Client: This site on a pentapeptide repeat-containing protein from Anaerolineae is mostly polar loops, with opposite charges close together. How can an antibody Fv complement that?

The target: MQLTREEIIATIKLAHRNGEVPNLRQADLWWINLNETNLQGIDLSQAYLRRADLSRANLQGTLLTEADLSGANLSGANLRHAELSRADLHEADLRQADLRETDLRGVNLRRAKYNDATLWPANFEPDQMDTIYDSEPGYAFS

The starting binder: VH: QVQLQQSDAELVKPGASVKISCKASGYIFIVYEMHWVKQKPEQGLEWIGYIYALRDKTKYNEKFKGKATLTADKSSSTAYMQLNSLTSEDSAVYFCKMEDLDYWGQGTTLTVSS VL: DIVMTQSQKFMSTSLGNRVSVTCKASQNVRKFLAWFQQKPGQSPKTLIYSASTRESGVPDRFTGSGSGTDFTLTINNVQSEDLAEYFCQQTYTTPYTFGGGTKLEIK

The two are predicted to dock like this:
């Protein structure tokens, strides 16, 4: 079932009122616009986020294990402490993203974009992952 | 509405241990780093470490490993810092602080006196 | 560890003047630098984060600038309530070290 931006925000607000972390495991979020949205700590494991707009979203501590983020716009997103193991990020835009403290084991980064402002976990080498360096800002056109 | 309420001042003897609490309210405690900072008079501020309760992750300044232990109780939204083997050098004001937001606890004064 | 140096421990100025508090990092910390104000007997208060972004409720006479290793907090039109100690902190990599502080006195 495809959730809307408004339904996701309502789900997060309800969970916040109850002191809970929202569960959106395996959610169908294909092409969804969640730019600049606070999504901290939500469970998006195995979610379908292909080509979603998550630019400048707050994804700190989000569970994204095995999520499909292929082609997603993550430019400027805060991904600190996110769990991205085995996630599919091929062709994702990671320019200006903050990936410090993330778990990237087994991630697919083929043709993902990054720039000098992208912050990687300690000892991570993006150029060994078939990534694309692109010095232009990822989200600056709006 | 965000509030960080720390436990009361402590007067303890050398060699003892103390556990300082920081109760958070008004936000989702487990998805933010909770930081601890030491301030001695005229010696400035020292970062002790943080706990990220959602993942049970801690990071410590090496200077405080073995001295400080950071824990959290998710159900009560309370962070704790235990300080061991106290000496007069541990006499200070200790603050909890929510990561990137401008929320500091009121400080807990620890006095270690013989 | 990244050493944060505030070379001036004390500064003295008059009401209405402009002052600049400097902070130097021993390594590139990009824009991950915060400025704090601490008045006697109080907890620190955040003035600036991300090198130049003013925290909500902070007067616009407080301005942060710089990136990399050299950072400046500028206080325009100094007011009597600005009597405080000012600290920088890098938030780029652990340990998140503080500068030694700069005490501002107002004549």
């Amino acid at each position: 079932m495809q959730l809307t931006r408004e339904e996701i925000i309502a789900t997060i607000k309800l969970a916040h009122r109850n002191g809970e972390v929202p569960n959106l495991r395996q959610a169908d979020l294909w092409w969804i616009n969640l730019n600049e949205t606070n999504l901290q700590g939500i469970d998006l494991s195995q979610a379908y986020l292909r080509r979603a707009d998550l630019s400048r979203a707050n994804l700190q501590g989000t569970l994204l294990t095995e999520a499909d983020l292929s082609g997603a716009n993550l430019s400027g997103a805060n991904l600190r402490h996110a769990e991205l193991s085995r996630a599919d990020l091929h062709e994702a835009d990671l320019r200006q993203a903050d990936l410090r403290e993330t778990d990237l084991r087994g991630v697919n980064l083929r043709r993902a974009k990054y720039n000098d402002a992208t912050l990687w976990p300690a000892n991570f080498e993006p150029d060994q992952m078939d990534t694309i360096y692109d010095s232009e800002p990822g989200y600056a056109f709006s | 509405q965000v509030q960080l309420q720390q436990s009361d001042a402590e007067l303890v003897k050398p060699g003892a241990s103390v556990k300082i609490s920081c109760k958070a309210s008004g936000y989702i405690f487990i998805v933010y780093e909770m930081h601890w900072v030491k301030q001695k008079p005229e010696q400035g501020l020292e970062w002790i470490g943080y706990i990220y309760a959602l993942r049970d992750k801690t990071k410590y300044n090496e200077k405080f490993k073995g001295k400080a232990t950071l824990t959290a109780d998710k159900s009560s939204s309370t962070a704790y810092m235990q300080l061991n083997s106290l000496t007069s050098e541990d006499s200070a004001v200790y603050f909890c602080k929510m990561e990137d937001l401008d929320y500091w606890g009121q400080g807990t004064t620890l006095t270690v006196s013989s | 560890d990244i050493v944060m140096t505030q070379s001036q421990k004390f500064m003295s100025t008059s009401l209405g003047n402009r002052v600049s508090v400097t902070c130097k990092a021993s390594q590139n910390v990009r824009k991950f630098l915060a400025w704090f104000q601490q008045k006697p007997g109080q907890s620190p208060k955040t003035l600036i984060y991300s090198a130049s972004t003013r925290e909500s409720g902070v007067p616009d006479r407080f301005t942060g600038s710089g990136s990399g290793t050299d950072f400046t907090l500028t206080i325009n039109n100094v007011q009597s309530e600005d009597l405080a100690e000012y600290f920088c902190q890098q938030t780029y990599t652990t340990p998140y070290t503080f500068g030694g502080g700069t005490k501002l006195e107002i004549k």

Consultant: It must repay the cost of displacing water through hydrogen bonds, charge pairs and packing. Every structure and binding outcome here is computed, not measured. Numbering is sequential along each chain, and the starting binder is our initial reference.

Client: Take heavy-chain isoleucine 30 to tryptophan and arginine 55 to leucine, with light-chain phenylalanine 32 to tyrosine. Ile30 grazes target Val21, Arg55 engages Gly61, Leu63 and Glu83, and Phe32 rests on Arg100 and Leu119. Worth keeping?

Consultant: No, predicted binding declines sharply, with no reliable pose. Losing the salt bridge to target Glu83 may contribute.

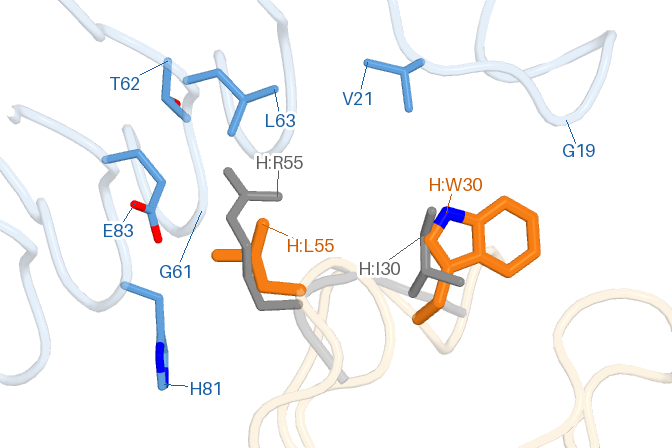
Heavy-chain arginine 55 to leucine and isoleucine 30 to tryptophan near target Glu83 and Val21, with old side chains gray, new ones orange and target residues blue. Throughout, dashed lines are the polar contacts of just the one model drawn; the text counts only contacts that most of the models share.

Client: Next, heavy-chain valine 31 to isoleucine and tyrosine 50 to phenylalanine, with light-chain arginine 30 to isoleucine. The originals contact target Gln40 and Gln60, His81, and Asp116, respectively. Is binding left intact?

Consultant: It is predicted to change greatly for the worse. The placement is uncertain, leaving the cause open.

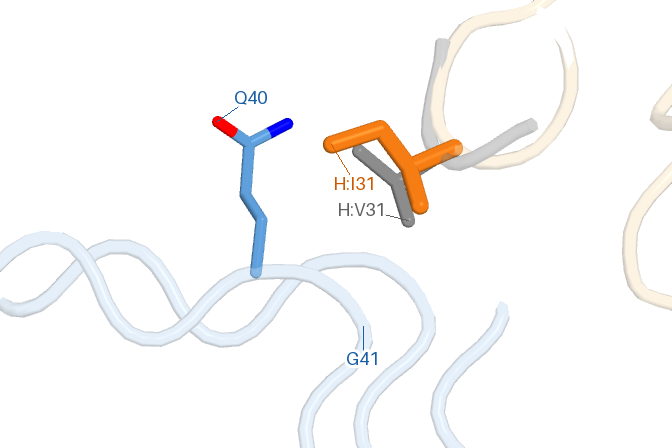
Heavy-chain valine 31 to isoleucine beside target Gln40 and Gly41.

Client: Say we engineer heavy-chain isoleucine 28 to threonine, tyrosine 32 to arginine and arginine 55 to lysine. Ile28 touches target His16, Tyr32 hydrogen-bonds to Gln40, and Arg55 pairs with Glu83. Gain or loss?

Consultant: A large predicted loss, without a dependable pose. Keeping position 55 positive is not enough for this combination.

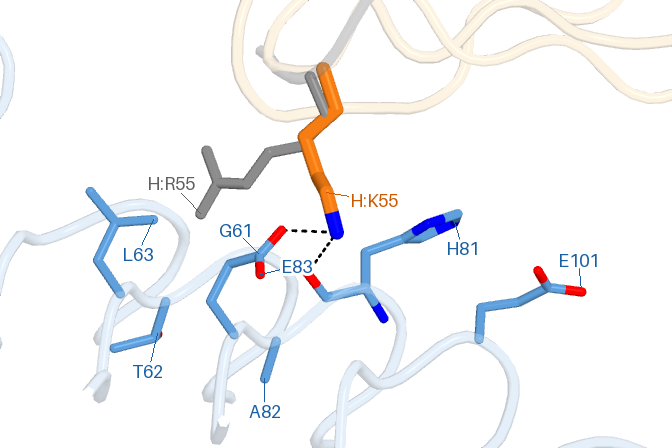
Heavy-chain arginine 55 to lysine near target Gly61 and Glu83.

Client: Would I regret heavy-chain tyrosine 32 to histidine and tyrosine 52 to serine, with light-chain arginine 30 to threonine? They currently meet target Gln40, Gly61 and His81, and Asp116, respectively.

Consultant: Probably; modelled binding gets much worse and the pose is unclear. Serine may leave a gap against target His81.

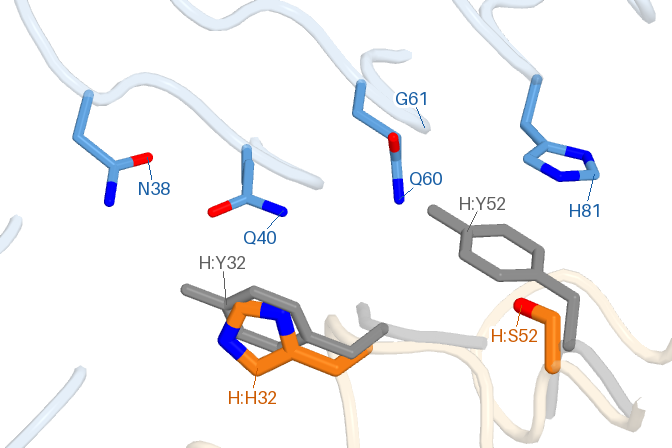
Heavy-chain tyrosine 32 to histidine and tyrosine 52 to serine, overlaid on the reference pose near target Gln40 and His81.

Client: Do heavy-chain tyrosine 52 to phenylalanine and lysine 59 to glutamate hurt? Tyr52 lies against target Gly61 and His81; Lys59 pairs with Glu101.

Consultant: No, predicted binding is essentially unchanged, so the reference stays. Phe52 adds packing on target Gln60, but Glu59 faces the like-charged Glu101, and heavy-chain Lys57 loses its hydrogen bond to His81. These effects may cancel.

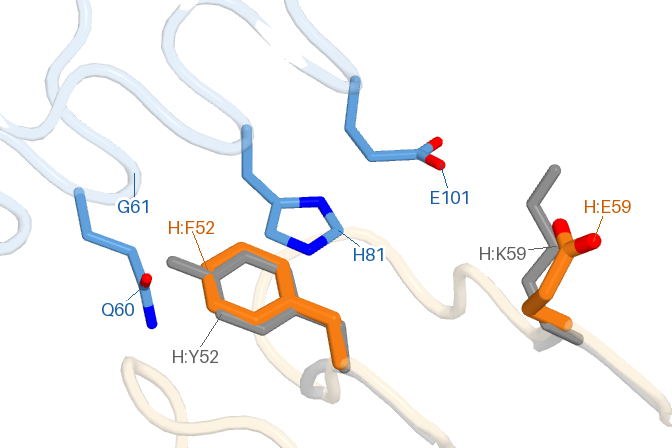
Heavy-chain tyrosine 52 to phenylalanine and lysine 59 to glutamate near target His81 and Glu101.

Client: True or false: heavy-chain valine 31 to threonine, glutamate 33 to arginine and leucine 54 to isoleucine strengthen binding. Val31 contacts target Gln40 and Gln60, Glu33 engages Arg80 and His81, and Leu54 covers Gly61.

Consultant: False; computed binding is far weaker, with no trustworthy pose. Arg33 plausibly repels target Arg80.

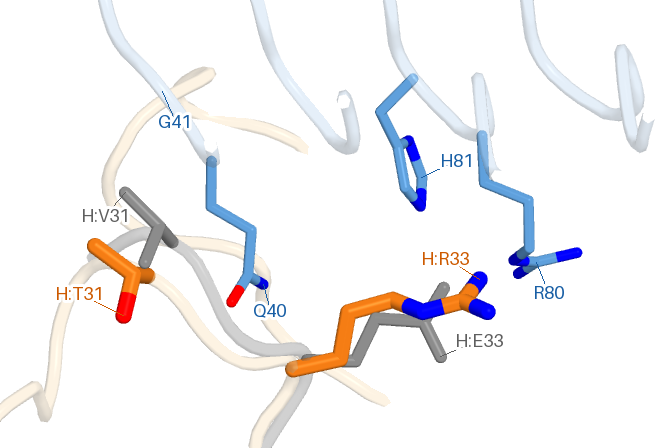
Heavy-chain glutamate 33 to arginine and valine 31 to threonine, overlaid on the reference pose near target Arg80 and Gln40.

Client: Are heavy-chain valine 31 to threonine, glutamate 33 to aspartate and arginine 55 to tyrosine worth adopting? The originals touch target Gln40, Arg80 and Glu83, respectively.

Consultant: No, predicted binding falls steeply and the placement is unresolved. Both salt bridges may suffer, since aspartate is shorter and tyrosine uncharged.

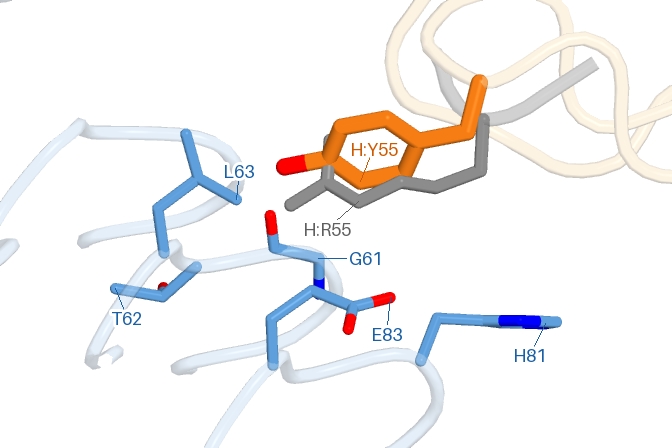
Heavy-chain arginine 55 to tyrosine, overlaid on the reference pose near target Leu63 and Glu83.

Client: Consider heavy-chain arginine 55 to proline, with light-chain phenylalanine 32 to leucine and tyrosine 96 to glutamine. Arg55 pairs with target Glu83, Phe32 meets Arg100 and Leu119, and Tyr96 brushes Arg80. Should I expect a change?

Consultant: Yes, much for the worse in the prediction, with no settled pose. Proline lacks arginine's charge and could distort the loop.

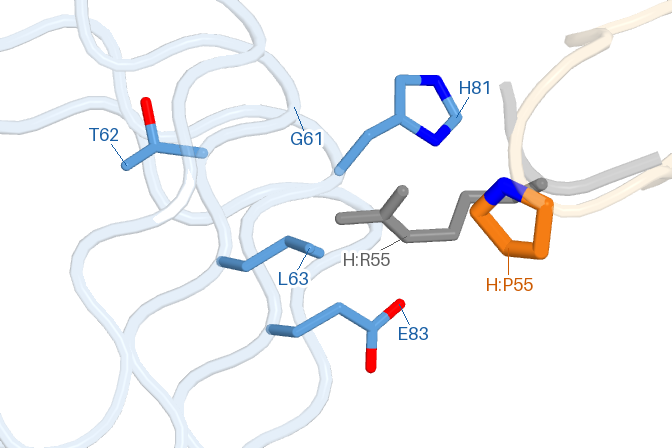
Heavy-chain arginine 55 to proline near target Gly61 and Glu83.

Client: Say we make heavy-chain leucine 54 to tyrosine and glutamate 99 to arginine, with light-chain phenylalanine 32 to methionine. Leu54 covers target Gly61, Glu99 hydrogen-bonds to Gln60, and Phe32 meets Arg100 and Leu119. Gain or loss?

Consultant: A large predicted loss. Without a credible pose, I cannot apportion it.

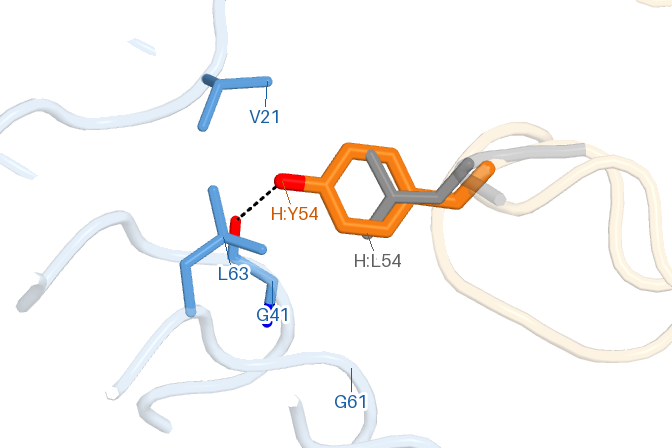
Heavy-chain leucine 54 to tyrosine near target Gly61 and Leu63.

Client: Would I regret heavy-chain leucine 54 to valine alone? The leucine sits against target Gly61.

Consultant: Probably; expected binding is far worse, and the pose becomes unreliable. Glycine has no side chain, so leucine's particular reach and shape may be needed to cover it.

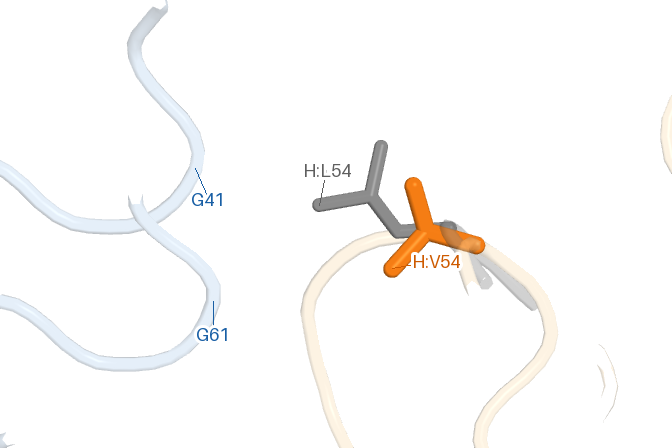
Heavy-chain leucine 54 to valine near target Gly41 and Gly61.

Client: Do heavy-chain leucine 54 to serine and lysine 59 to tyrosine, with light-chain phenylalanine 32 to alanine, hurt? They currently contact target Gly61, Glu101, and Arg100 and Leu119, respectively.

Consultant: Yes, badly, in the prediction. No clear pose emerges, and losing Leu54 could be enough to explain that.

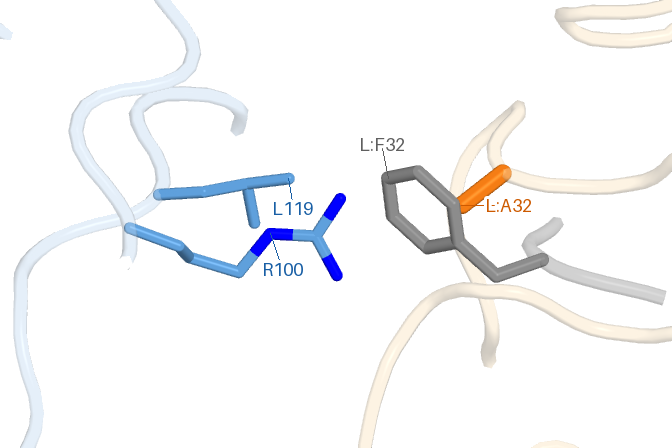
Light-chain phenylalanine 32 to alanine near target Arg100 and Leu119.

Client: True or false: heavy-chain valine 31 to alanine, with light-chain tyrosine 92 to threonine and tyrosine 96 to asparagine, strengthens binding. Val31 meets target Gln40 and Gln60, Tyr92 meets Arg100 and Leu119, and Tyr96 skims Arg80.

Consultant: False; modelled binding is much weaker and the placement doubtful. Shrinking all three side chains may sacrifice too much packing.

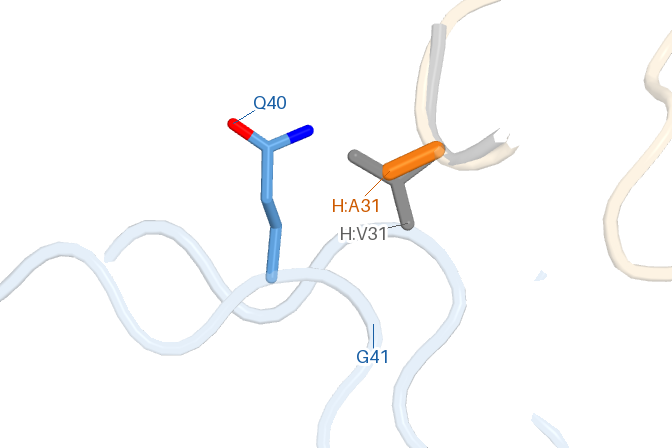
Heavy-chain valine 31 to alanine beside target Gln40 and Gly41.

Client: Is heavy-chain tyrosine 52 to phenylalanine worth keeping alone? That is the ring against target Gly61 and His81.

Consultant: Yes, predicted binding improves, making this candidate the reference. The ring also packs on target Gln60, though heavy-chain Lys57 loses its bond to His81. The hydroxyl may have been costly to bury. This suggests that Glu59 masked the gain earlier.

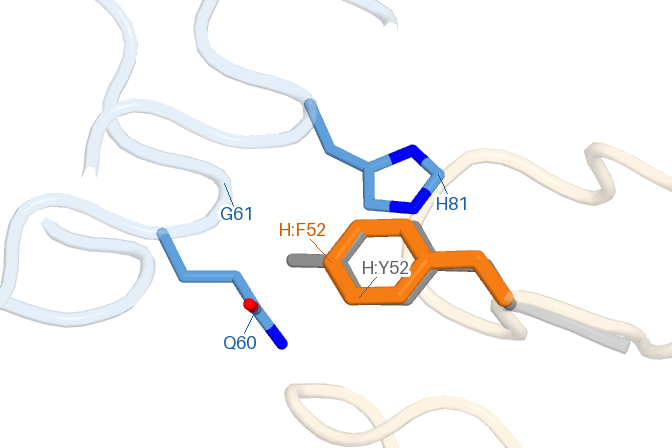
Heavy-chain tyrosine 52 to phenylalanine against target Gln60, Gly61 and His81.

Client: Would light-chain arginine 30 to lysine and phenylalanine 32 to valine leave binding intact? Arg30 hydrogen-bonds to target Asp116's backbone; Phe32 now packs only on Leu119.

Consultant: They change predicted binding for the better, and both enter the reference. Lys30 bonds to the backbone of target Asp116 and Thr118, Val32 still meets Leu119, and heavy-chain Lys57 regains its His81 bond. The added hydrogen bonds may help, but neither change is isolated.

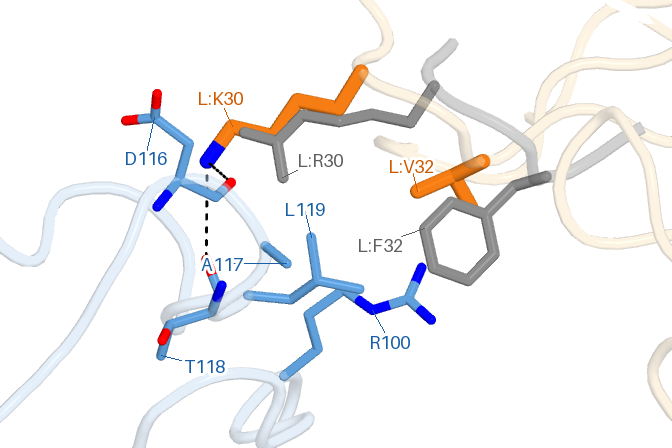
Light-chain arginine 30 to lysine and phenylalanine 32 to valine near target Asp116, Thr118 and Leu119.

Client: Say we introduce heavy-chain tyrosine 32 to glutamate, with light-chain threonine 91 to tyrosine and tyrosine 92 to glutamate. Tyr32 bonds to and packs on target Gln40, Thr91's backbone bonds to Arg100, and Tyr92 covers Leu119. Gain or loss?

Consultant: No real predicted change, so the reference stands. Glu32 keeps the Gln40 bond, and both light-chain backbones bond to Arg100. Heavy-chain Tyr27 gains bonds to target Asn38 and Gln40, apparently offset by lost packing and lost bonds to Gln60, His81 and Asp116.

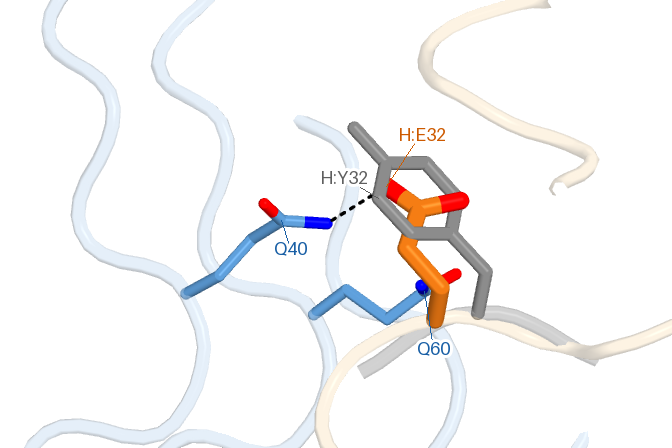
Heavy-chain tyrosine 32 to glutamate near target Gln40 and Gln60.

Client: Would I regret heavy-chain isoleucine 30 to threonine, valine 31 to phenylalanine and aspartate 102 to glycine? Only Val31 makes steady contact, packing on target Gln40 and bonding through its backbone to Gln40 and Gln60.

Consultant: No, predicted binding improves, and all three are kept. Phe31 spreads across target His16, Gln40 and Gly41, retaining only the Gln60 backbone bond. That broader packing is a plausible cause, though Thr30 and Gly102, which make no steady contact, could act indirectly.

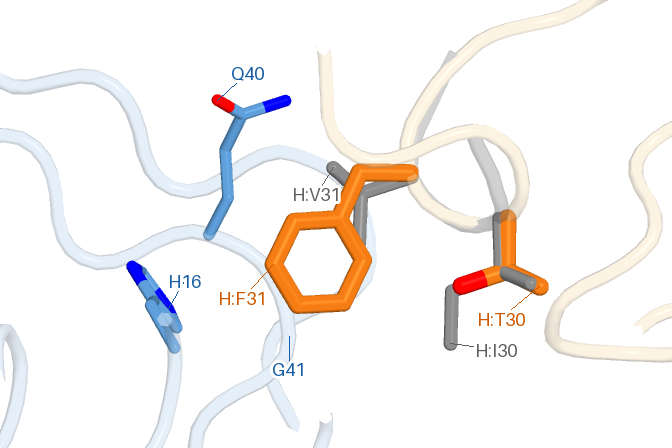
Heavy-chain valine 31 to phenylalanine and isoleucine 30 to threonine near target His16, Gln40 and Gly41.

Client: Which design is best overall?

Consultant: That last candidate, predicted to bind far better than the start, with a confidently modelled interface: VH: QVQLQQSDAELVKPGASVKISCKASGYIFTFYEMHWVKQKPEQGLEWIGYIFALRDKTKYNEKFKGKATLTADKSSSTAYMQLNSLTSEDSAVYFCKMEDLGYWGQGTTLTVSS VL: DIVMTQSQKFMSTSLGNRVSVTCKASQNVKKVLAWFQQKPGQSPKTLIYSASTRESGVPDRFTGSGSGTDFTLTINNVQSEDLAEYFCQQTYTTPYTFGGGTKLEIK

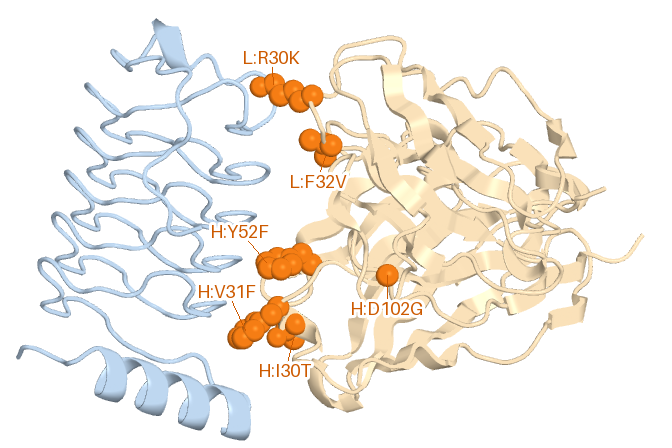
The final complex, with the target pale blue, the binder pale orange and changed side chains as orange spheres.

Client: What does this target want?

Consultant: The predictions favor nonpolar packing surrounded by matched charges. In the heavy chain, they favor Phe52 and Leu54 over target Gly61, with Phe31 against His16 and Gln40. Glu33 pairs with target Arg80, Arg55 with Glu83, and Lys57 and Lys59 with Glu101. In the light chain, they favor Lys30 donating hydrogen bonds to the target backbone, with Val32 and Tyr92 on Leu119.

They argue against shortening heavy-chain Leu54 or placing an acid opposite target Glu101. Every candidate replacing heavy-chain Glu33 or Arg55 also fares far worse, though always alongside other changes.